# Mutations in an antibody Fv modelled against a bacterial thioesterase-like protein

The site on this bacterial fluoroacetyl-CoA-specific thioesterase-like domain-containing protein posed a problem of mixed chemistry. Adjacent arginines lay beside acidic and hydrophobic side chains, so a binder had to cover nonpolar surface while compensating any charges it withdrew from water. All structures and effects on binding described here were computed rather than measured.

Target: MEKPTEYTLTWEVTDEMTAKRIGSAGSKILSTPNMVALMEGAALELAKAYLDEGMTTVGAEIHCRHLAPTPVGMKVSATARLRSIERRKMWFDLEVFDEKGKCGEGSHLRIMVTPKGIQDKAGQ

Starting Fv: VH: QITLKESGPTLVKPTQTLTLTCTVSGFSSKVYFDHWIRQPPGKALEWLGVIDVLENQNYNAAFMSRLTITKDNSKNQVVLTMNNMDPVDTATYYCARYAFGPELEFYWGQGTLVTVSS VL: DIQMTQSPSSLSASVGDRVTITCKASQDIRKELAWYQQKPGKAPKLLIYDAPPKTTGVPDRFSGSGYGTDFTFTISSLQPEDIATYFCQQEDSFPNTFGQGTKLEIK

This is the structural model for those sequences.
């Protein structure tokens, strides 16, 4: 049975996902930290297809280019594609689209860990 | 219990193509890497290449022009093809499966002798 | 490619001796180092991965340590059945290169 090589995670942008506003007026848009969280969430879900019971992954690197604003109420999707696996390293390519088009891109490194390895990798 | 078995032993003539098949049984990890490694008589192990669960290959640069690793998941087999064999390629060839699961294991086949001579 | 330099190339010791083999990587491989035992006519057997952890069933007398570029494999009290060639292998990146081996003999 073939394992999936991509996964798409979709959110609707909420007020809690926006950058802090100065004052009470103005447009609210998806913050870069929340775009990163969406990207990591997509990669995390994709990685699950490759994990035996009792294993997980931890994030080690993420590179994000936030290319366009996405307003509150708009859907935004991150697609993770598994580029390569090298021993315990899983590299992902990421693209982010909203209803207007591409709004982000990046890459992500996740490390496959066992329960013992989780103890050794505290803080990641 | 995992078992790996290489086909052979094999005698090939110089310039001919070697094909070795590794049959794997008794295995359940979701992420694994199938390696081919050789050992010339009395010498160190030489890493040849690997194929992963995504069927991506990585080859030792010294061999990559004549080396192909493929897999047949329906038969649980990993195949080494090496073109243009030369007497210096005489060695024991091993398949090995690295399993990255709850336990880290590198399982080796028994090895198969490949002799390249006229 | 990462070069793995192993020393000594051969070693002769008595039963009960402490045996130490070293392996040096040409660049930082963190803890990504394995040790193998190969008995004559047999395939290599993985003893140690990620520098110190042992695989299942490996006797307590075997141990490994190191981080970065310098790694050590130790047999605390040599037994007759430990006659073999021992190899290190880096697991950090492809190609996963091997040390040249250390042939261990009993006096």
């Amino acid at each position: 049975m073939e394992k999936p090589t991509e996964y798409t995670l979709t959110w609707e942008v909420t007020d809690e996902m926006t950058a802090k506003r100065i004052g009470s007026a103005g447009s609210k848009i998806l913050s870069t930290p929340n775009m990163v969280a969406l990207m990591e969430g997509a990669a995390l879900e994709l990685a699950k297809a490759y994990l035996d019971e009792g294993m997980t992954t931890v994030g080690a690197e993420i590179h994000c280019r936030h290319l366009a604003p996405t307003p509150v109420g708009m859907k935004v999707s991150a697609t993770a594609r598994l580029r390569s696996i090298e021993r315990r390293k899983m590299w992902f390519d990421l693209e982010v689209f909203d209803e207007k088009g591409k709004c982000g891109e990046g890459s992500h490194l996740r490390i496959m860990v066992t329960p013992k390895g989780i103890q050794d990798k505290a803080g990641q | 219990q995992i078992t790996l078995k290489e086909s052979g032993p094999t005698l090939v003539k110089p310039t001919q193509t070697l094909t070795l098949t590794c049959t794997v049984s008794g295995f359940s990890s979701k992420v694994y890497f199938d390696h081919w490694i050789r050992q010339p008589p009395g010498k160190a192990l030489e890493w040849l290449g690997v194929i992963d669960v995504l069927e991506n290959q990585n080859y030792n640069a010294a061999f990559m022009s004549r080396l192909t690793i493929t897999k047949d998941n329906s038969k649980n087999q990993v195949v080494l093809t090496m073109n243009n064999m030369d007497p210096v390629d005489t060695a024991t060839y091993y398949c090995a499966r690295y399993a990255f699961g709850p336990e880290l294991e590198f399982y080796w086949g028994q090895g198969t002798l490949v002799t390249v001579s006229s | 490619d990462i070069q793995m330099t192993q020393s000594p190339s051969s070693l002769s010791a008595s039963v009960g001796d402490r045996v130490t083999i070293t392996c040096k990587a040409s660049q930082d491989i963190r803890k990504e180092l394995a040790w193998y035992q190969q008995k004559p006519g047999k395939a290599p057997k993985l003893l140690i991965y990620d520098a110190p952890p042992k695989t299942t069933g490996v006797p307590d007398r075997f141990s490994g340590s190191g981080y970065g570029t310098d790694f050590t494999f130790t047999i605390s009290s040599l037994q007759p059945e430990d006659i073999a060639t021992y190899f290190c292998q880096q697991e950090d990146s492809f190609p996963n290169t091997f040390g040249q081996g250390t042939k261990l003999e009993i006096k």

H: and L: mark the binder's heavy and light chains, each numbered sequentially, and unprefixed residues belong to the target. Each candidate was made from, and compared with, the best design so far, called the baseline.

(1) The first candidate combined H:S28F, H:K30R and H:Y98F. H:S28 had no stable contact, H:K30 lay against K3, Y50 and D52 with hydrogen bonds to L51 and D52, and H:Y98 hydrogen-bonded to R87. Predicted affinity decreased. No reliable binding mode emerged, leaving the responsible mutation unidentified.

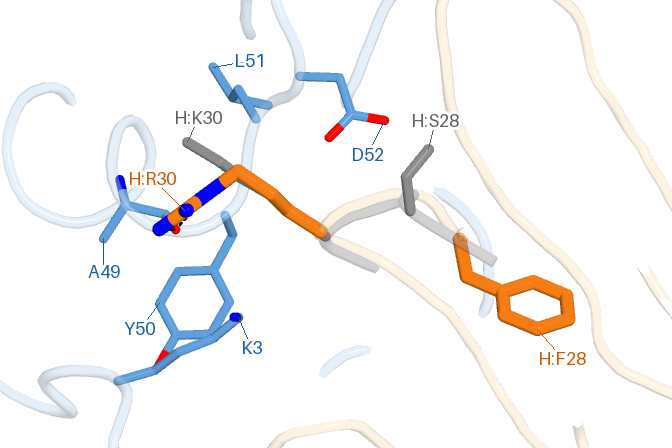
H:K30R and H:S28F near K3, Y50, L51 and D52, with old side chains gray, new ones orange and target residues blue. Here and below, any dashes link polar atoms that lie close in one sampled model; the text goes by what most predictions agree on, which may be fewer bonds.

(2) L:E32W replaced a CDR-L1 glutamate that formed salt bridges with R87 and R88. The candidate was expected to be a weaker binder, and it could not be placed with confidence. Losing the negative charge beside the arginines was a likely cause, perhaps compounded by the bulky indole.

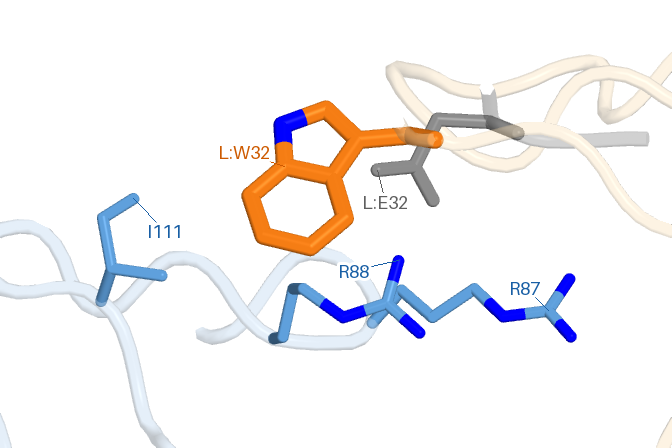
L:E32W beside R87 and R88.

(3) H:V31F, H:F33W and L:P53W each enlarged a side chain. H:V31 had contacted Y50 and M112, H:F33 had covered I85, E86 and R87, and L:P53 had grazed K116. The combination was predicted to be damaging. Its pose was uncertain, so crowding by the larger rings remained a conjecture.

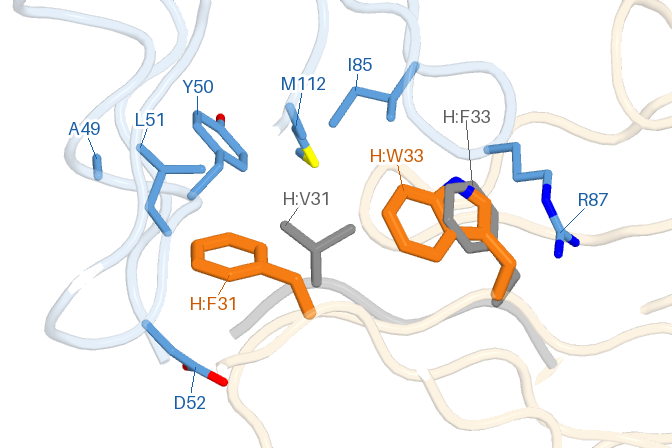
H:V31F and H:F33W with Y50, I85, R87 and M112.

(4) H:F100Y added a hydroxyl to a CDR-H3 ring that rested on M55, R88 and M112. This candidate was predicted to bind much more tightly and became the baseline. The tyrosine lay against R87 and R88, leaving the methionines, while H:Y98 stopped packing against R87. A more polar aromatic ring may have suited the flat, charged guanidinium groups, although the contacts alone did not explain so large a gain.

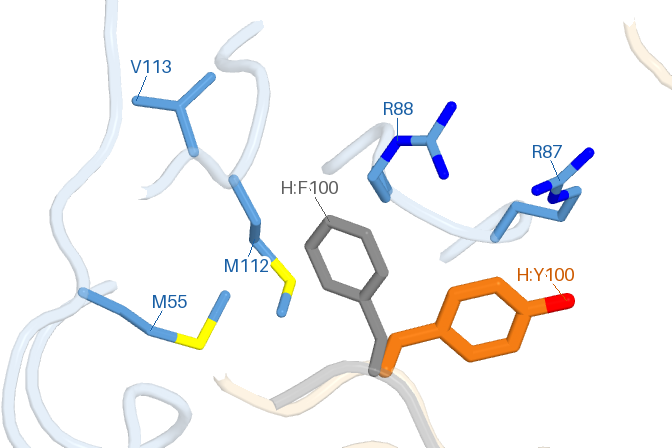
H:F100Y among M55, R87, R88 and M112.

(5) H:F33V shortened the side chain covering I85, E86 and R87, H:D52F replaced an aspartate at the edge of I85, and L:R30D reversed a positive charge near K89. Predicted affinity decreased. H:V33 only brushed R87, H:F52 met E86, and L:D30 found no partner. Hydrogen bonds to E86 and R87 appeared elsewhere, but the salt bridge from L:D50 to R87 was lost. Poorer enclosure of R87 may have outweighed the gains.

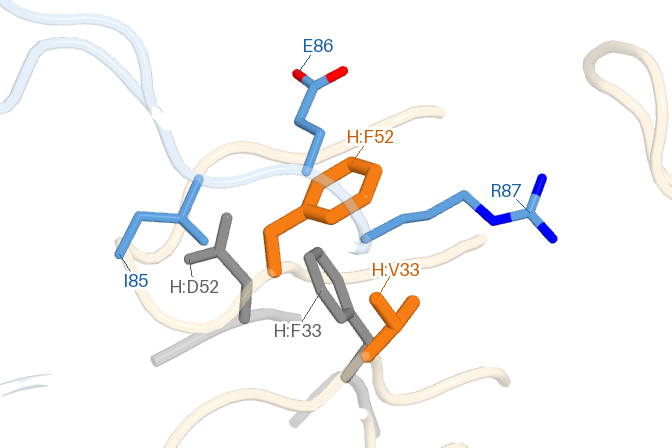
H:F33V and H:D52F beside I85, E86 and R87.

(6) H:F33E, H:N56D and L:K31D all introduced carboxylates. H:F33 had spanned I85 to R87, H:N56 had scarcely reached R83, and L:K31 had no persistent contact. The candidate was predicted to bind much more weakly, and no dependable complex was obtained. Added negative charge was apparently insufficient in itself, despite the nearby arginines.

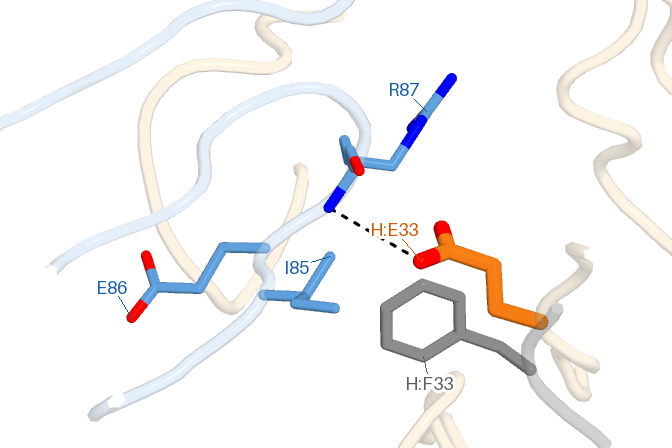
H:F33E near I85, E86 and R87.

(7) Tyrosines were introduced by H:K30Y, L:E32Y and L:D50Y. The lysine had engaged K3 and Y50 to D52, and both acids had paired with R87. Predicted affinity decreased sharply. The binding geometry was unresolved, but removing these counter-charges to R87 plausibly contributed.

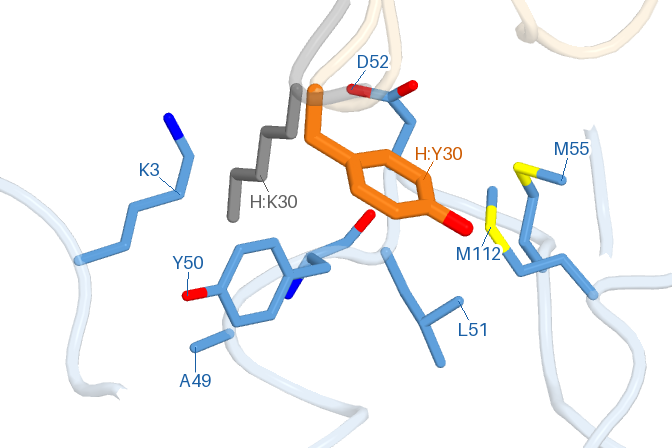
H:K30Y near K3, Y50, L51 and D52, with the candidate superimposed on the baseline pose.

(8) This candidate carried H:F33E, H:D52L and L:E91L. H:F33 had lain across I85 to R87, H:D52 had grazed I85, and L:E91 had formed a salt bridge with R87. The set was predicted to be advantageous and joined H:F100Y in the baseline. H:E33 contacted R87 and hydrogen-bonded to its backbone, while H:L52 and L:L91 packed against E86 and R87, respectively. H:V53 also gained contact with I85, and L:F94 with E86. The leucines probably covered the aliphatic parts of the charged side chains. Removing their acidic predecessors may also have accommodated H:E33, which in candidate 6 had come with extra acids.

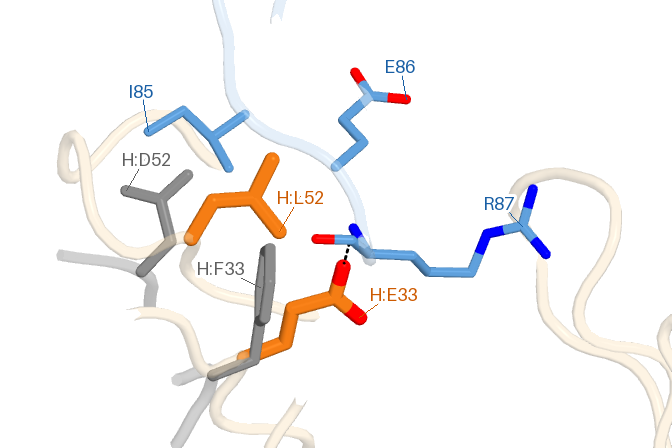
H:F33E and H:D52L with I85, E86 and R87.

(9) H:K30P, H:Y100L and H:L104V were tested together. The original residues had contacted K3, Y50 and D52, the arginine pair, and R88, respectively. The candidate was expected to be a much weaker binder. H:P30 met Y50 and D52, H:L100 touched both arginines and M112, and H:V104 hardly reached R88. Proline, lacking an amide hydrogen, did not retain the backbone hydrogen bond to D52. The CDR-H3 backbone bonds to R88 and the L:E32 salt bridge also disappeared, probably outweighing new salt bridges from H:E33 and L:D50.

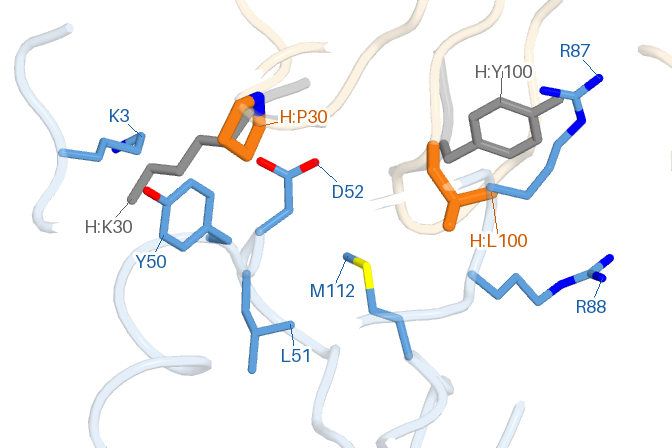
H:K30P and H:Y100L with Y50, D52, R87, R88 and M112.

(10) L:D92H altered a CDR-L3 residue with no stable target contact. It was predicted to be tolerated, with essentially unchanged affinity, and the baseline was retained. The histidine likewise found no partner, suggesting that this position contributed little.

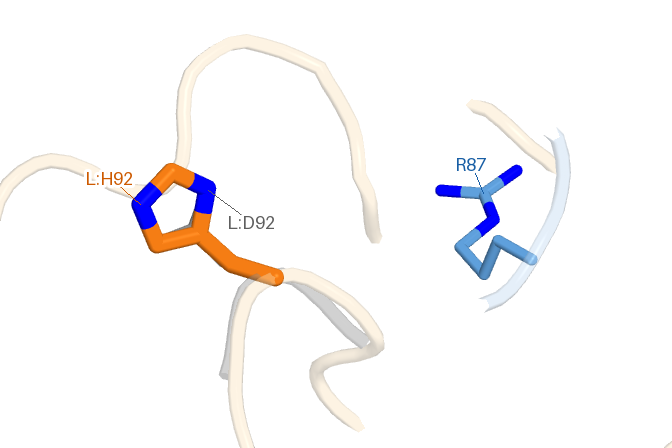
L:D92H and R87.

(11) L:E32S replaced a salt-bridge partner of R87, while L:Y49R, in the framework, and L:D92L changed residues without lasting contacts. The candidate was predicted to bind more weakly. L:S32 hydrogen-bonded to R87, L:L92 brushed it, L:R49 remained unengaged, and H:V53 shifted from I85 to Y50. A neutral hydroxyl was probably an incomplete substitute for the carboxylate.

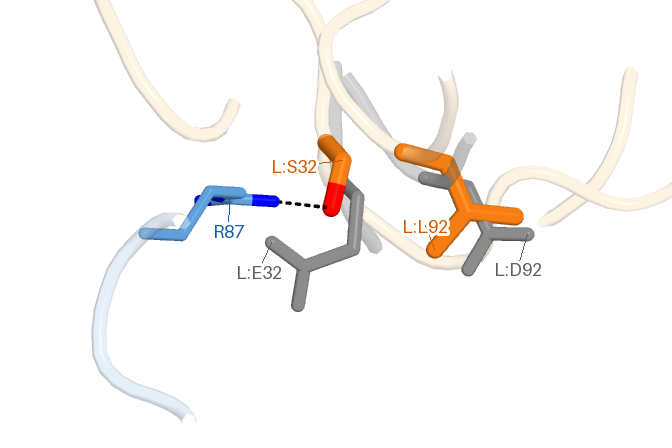
L:E32S and L:D92L around R87.

(12) H:K30H, at the contact with K3, Y50 and D52, accompanied H:G101E and H:P102T. Both CDR-H3 residues had hydrogen-bonded to R88 through their backbones, and the proline had rested on D52 and M55. The combination was predicted to be severely damaging. H:H30 only grazed K3, H:T102 was disengaged, and H:E101 sat near the like-charged D52. Repulsion and lost backbone bonds were plausible causes.

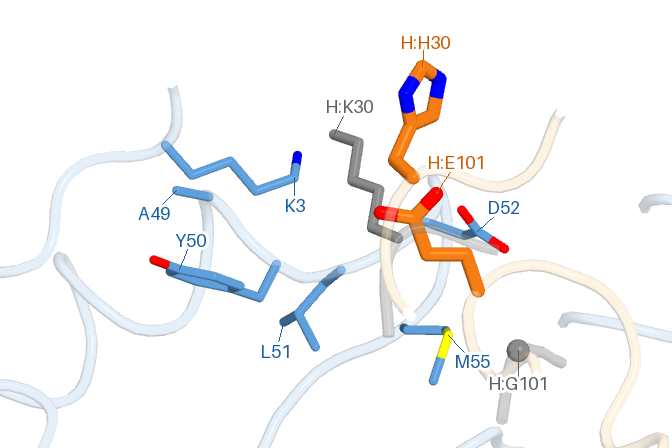
H:K30H and H:G101E near K3, Y50, D52 and M55.

(13) The next mutations were H:E33Q, H:P102W and L:K31W. H:E33 had bonded to the R87 backbone, H:P102 had contacted D52, M55 and R88, and L:K31 had no regular partner. Predicted affinity decreased greatly. Without a trustworthy pose, disruption of CDR-H3 by tryptophan was only one possible explanation.

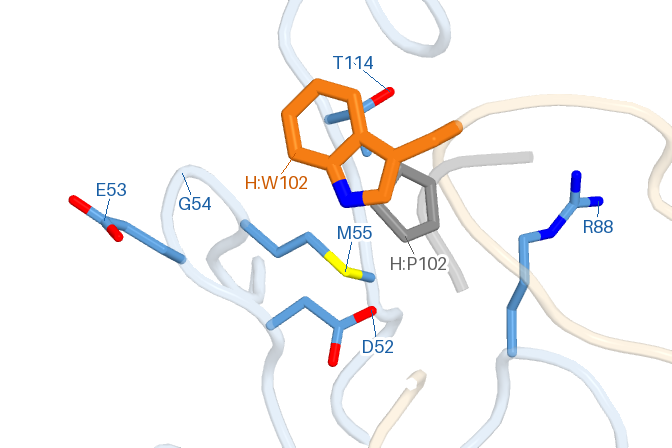
H:P102W with D52, M55, R88 and T114.

(14) H:L54G removed a side chain lying against Y50, L82, S84 and I85, H:G101L enlarged the glycine bonded to R88, and L:L91V shortened a residue touching R87. The candidate was predicted to bind far more weakly, and its orientation was uncertain. Lost hydrophobic burial or a strained CDR-H3 could have been responsible.

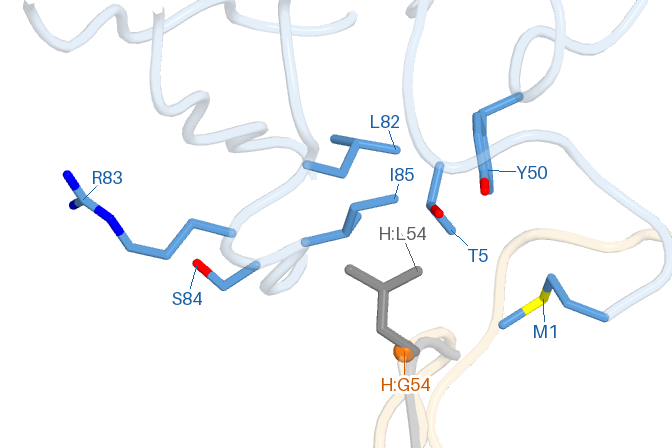
H:L54G near Y50, L82, S84 and I85, with the candidate overlaid on the baseline pose.

(15) H:G101W was combined with L:K31A and L:E32M. The glycine backbone had bonded to R88, L:K31 had been unengaged, and L:E32 had paired with R87. The result was expected to be a much weaker binder. H:W101 spread over M55, R88 and M112 to T114, L:A31 stayed free, and L:M32 scarcely met R87. H:E33 lost its hydrogen bond, and H:Y100 its contact with R88. The added nonpolar packing apparently did not compensate for disrupted interactions with the arginines.

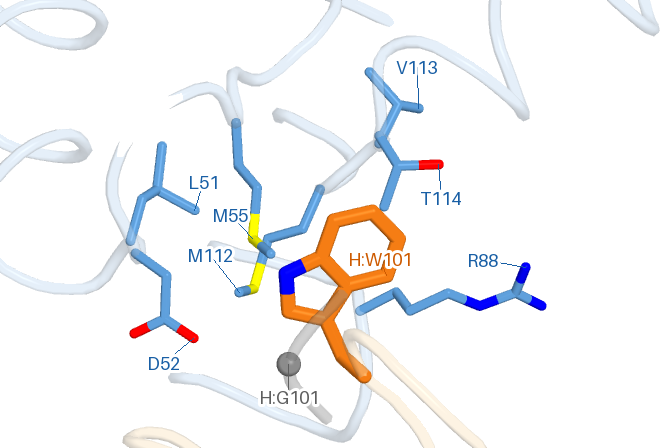
H:G101W among M55, R88, M112, V113 and T114.

(16) H:N58R and L:P52T changed residues without stable contacts, and H:L104D replaced a leucine resting on R88. Predicted affinity increased, and the mutations were carried forward. H:R58 formed a salt bridge with E86, H:D104 paired with both R87 and R88, and L:T52 remained unengaged. H:P102 lost its D52 contact and its backbone bond to R88. The complementary charges probably outweighed these losses, although their separate contributions were not tested.

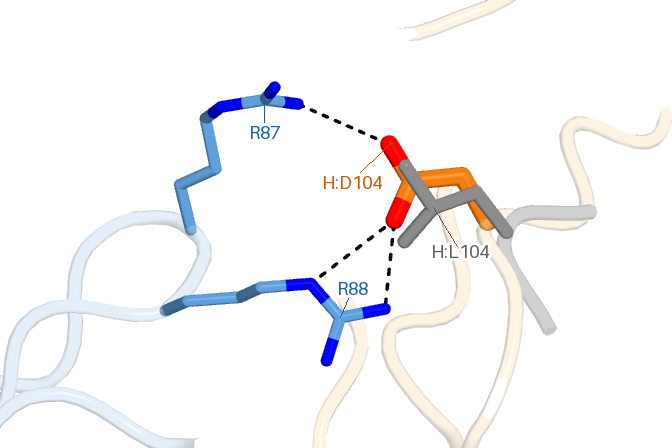
H:L104D beside R87 and R88.

Candidate 16 was the best design overall, carrying H:F33E, H:D52L, H:N58R, H:F100Y, H:L104D, L:P52T and L:E91L. Its interface was modelled with confidence, and it was predicted to bind much more tightly than the starting Fv.

Final Fv: VH: QITLKESGPTLVKPTQTLTLTCTVSGFSSKVYEDHWIRQPPGKALEWLGVILVLENQRYNAAFMSRLTITKDNSKNQVVLTMNNMDPVDTATYYCARYAYGPEDEFYWGQGTLVTVSS VL: DIQMTQSPSSLSASVGDRVTITCKASQDIRKELAWYQQKPGKAPKLLIYDATPKTTGVPDRFSGSGYGTDFTFTISSLQPEDIATYFCQQLDSFPNTFGQGTKLEIK

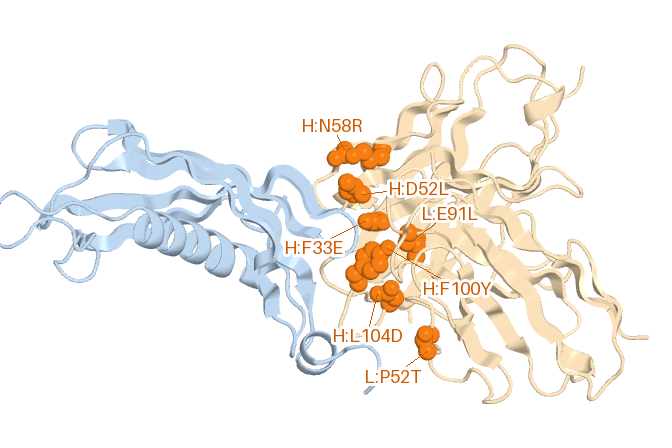
The final complex, with the target pale blue, the binder pale orange and side chains differing from the start as orange spheres.

Overall, the predictions favored a binder organized around R87 and R88. Carboxylates at L:32, L:50 and H:104 supplied salt bridges, glutamate at H:33 engaged the R87 backbone, and leucine at L:91 and tyrosine at H:100 provided packing. Only the tyrosine's benefit was isolated by a single mutation. At E86, the favored arrangement paired arginine at H:58 with nonpolar cover from H:L52 and L:F94. Aliphatic residues at H:31, H:53 and H:54 covered the patch around Y50 and I85, while H:S29 and H:K30 hydrogen-bonded to the segment containing L51 and D52.

The predictions disfavored removing the charge of L:E32. Replacing H:K30, H:G101 or H:P102 was also consistently unfavorable, although tested only in combinations, and every candidate that introduced tryptophan lost predicted affinity. The models thus favored charges placed within reach of specific partners, with the glycine and proline of CDR-H3 preserved, over general increases in acidity or bulk.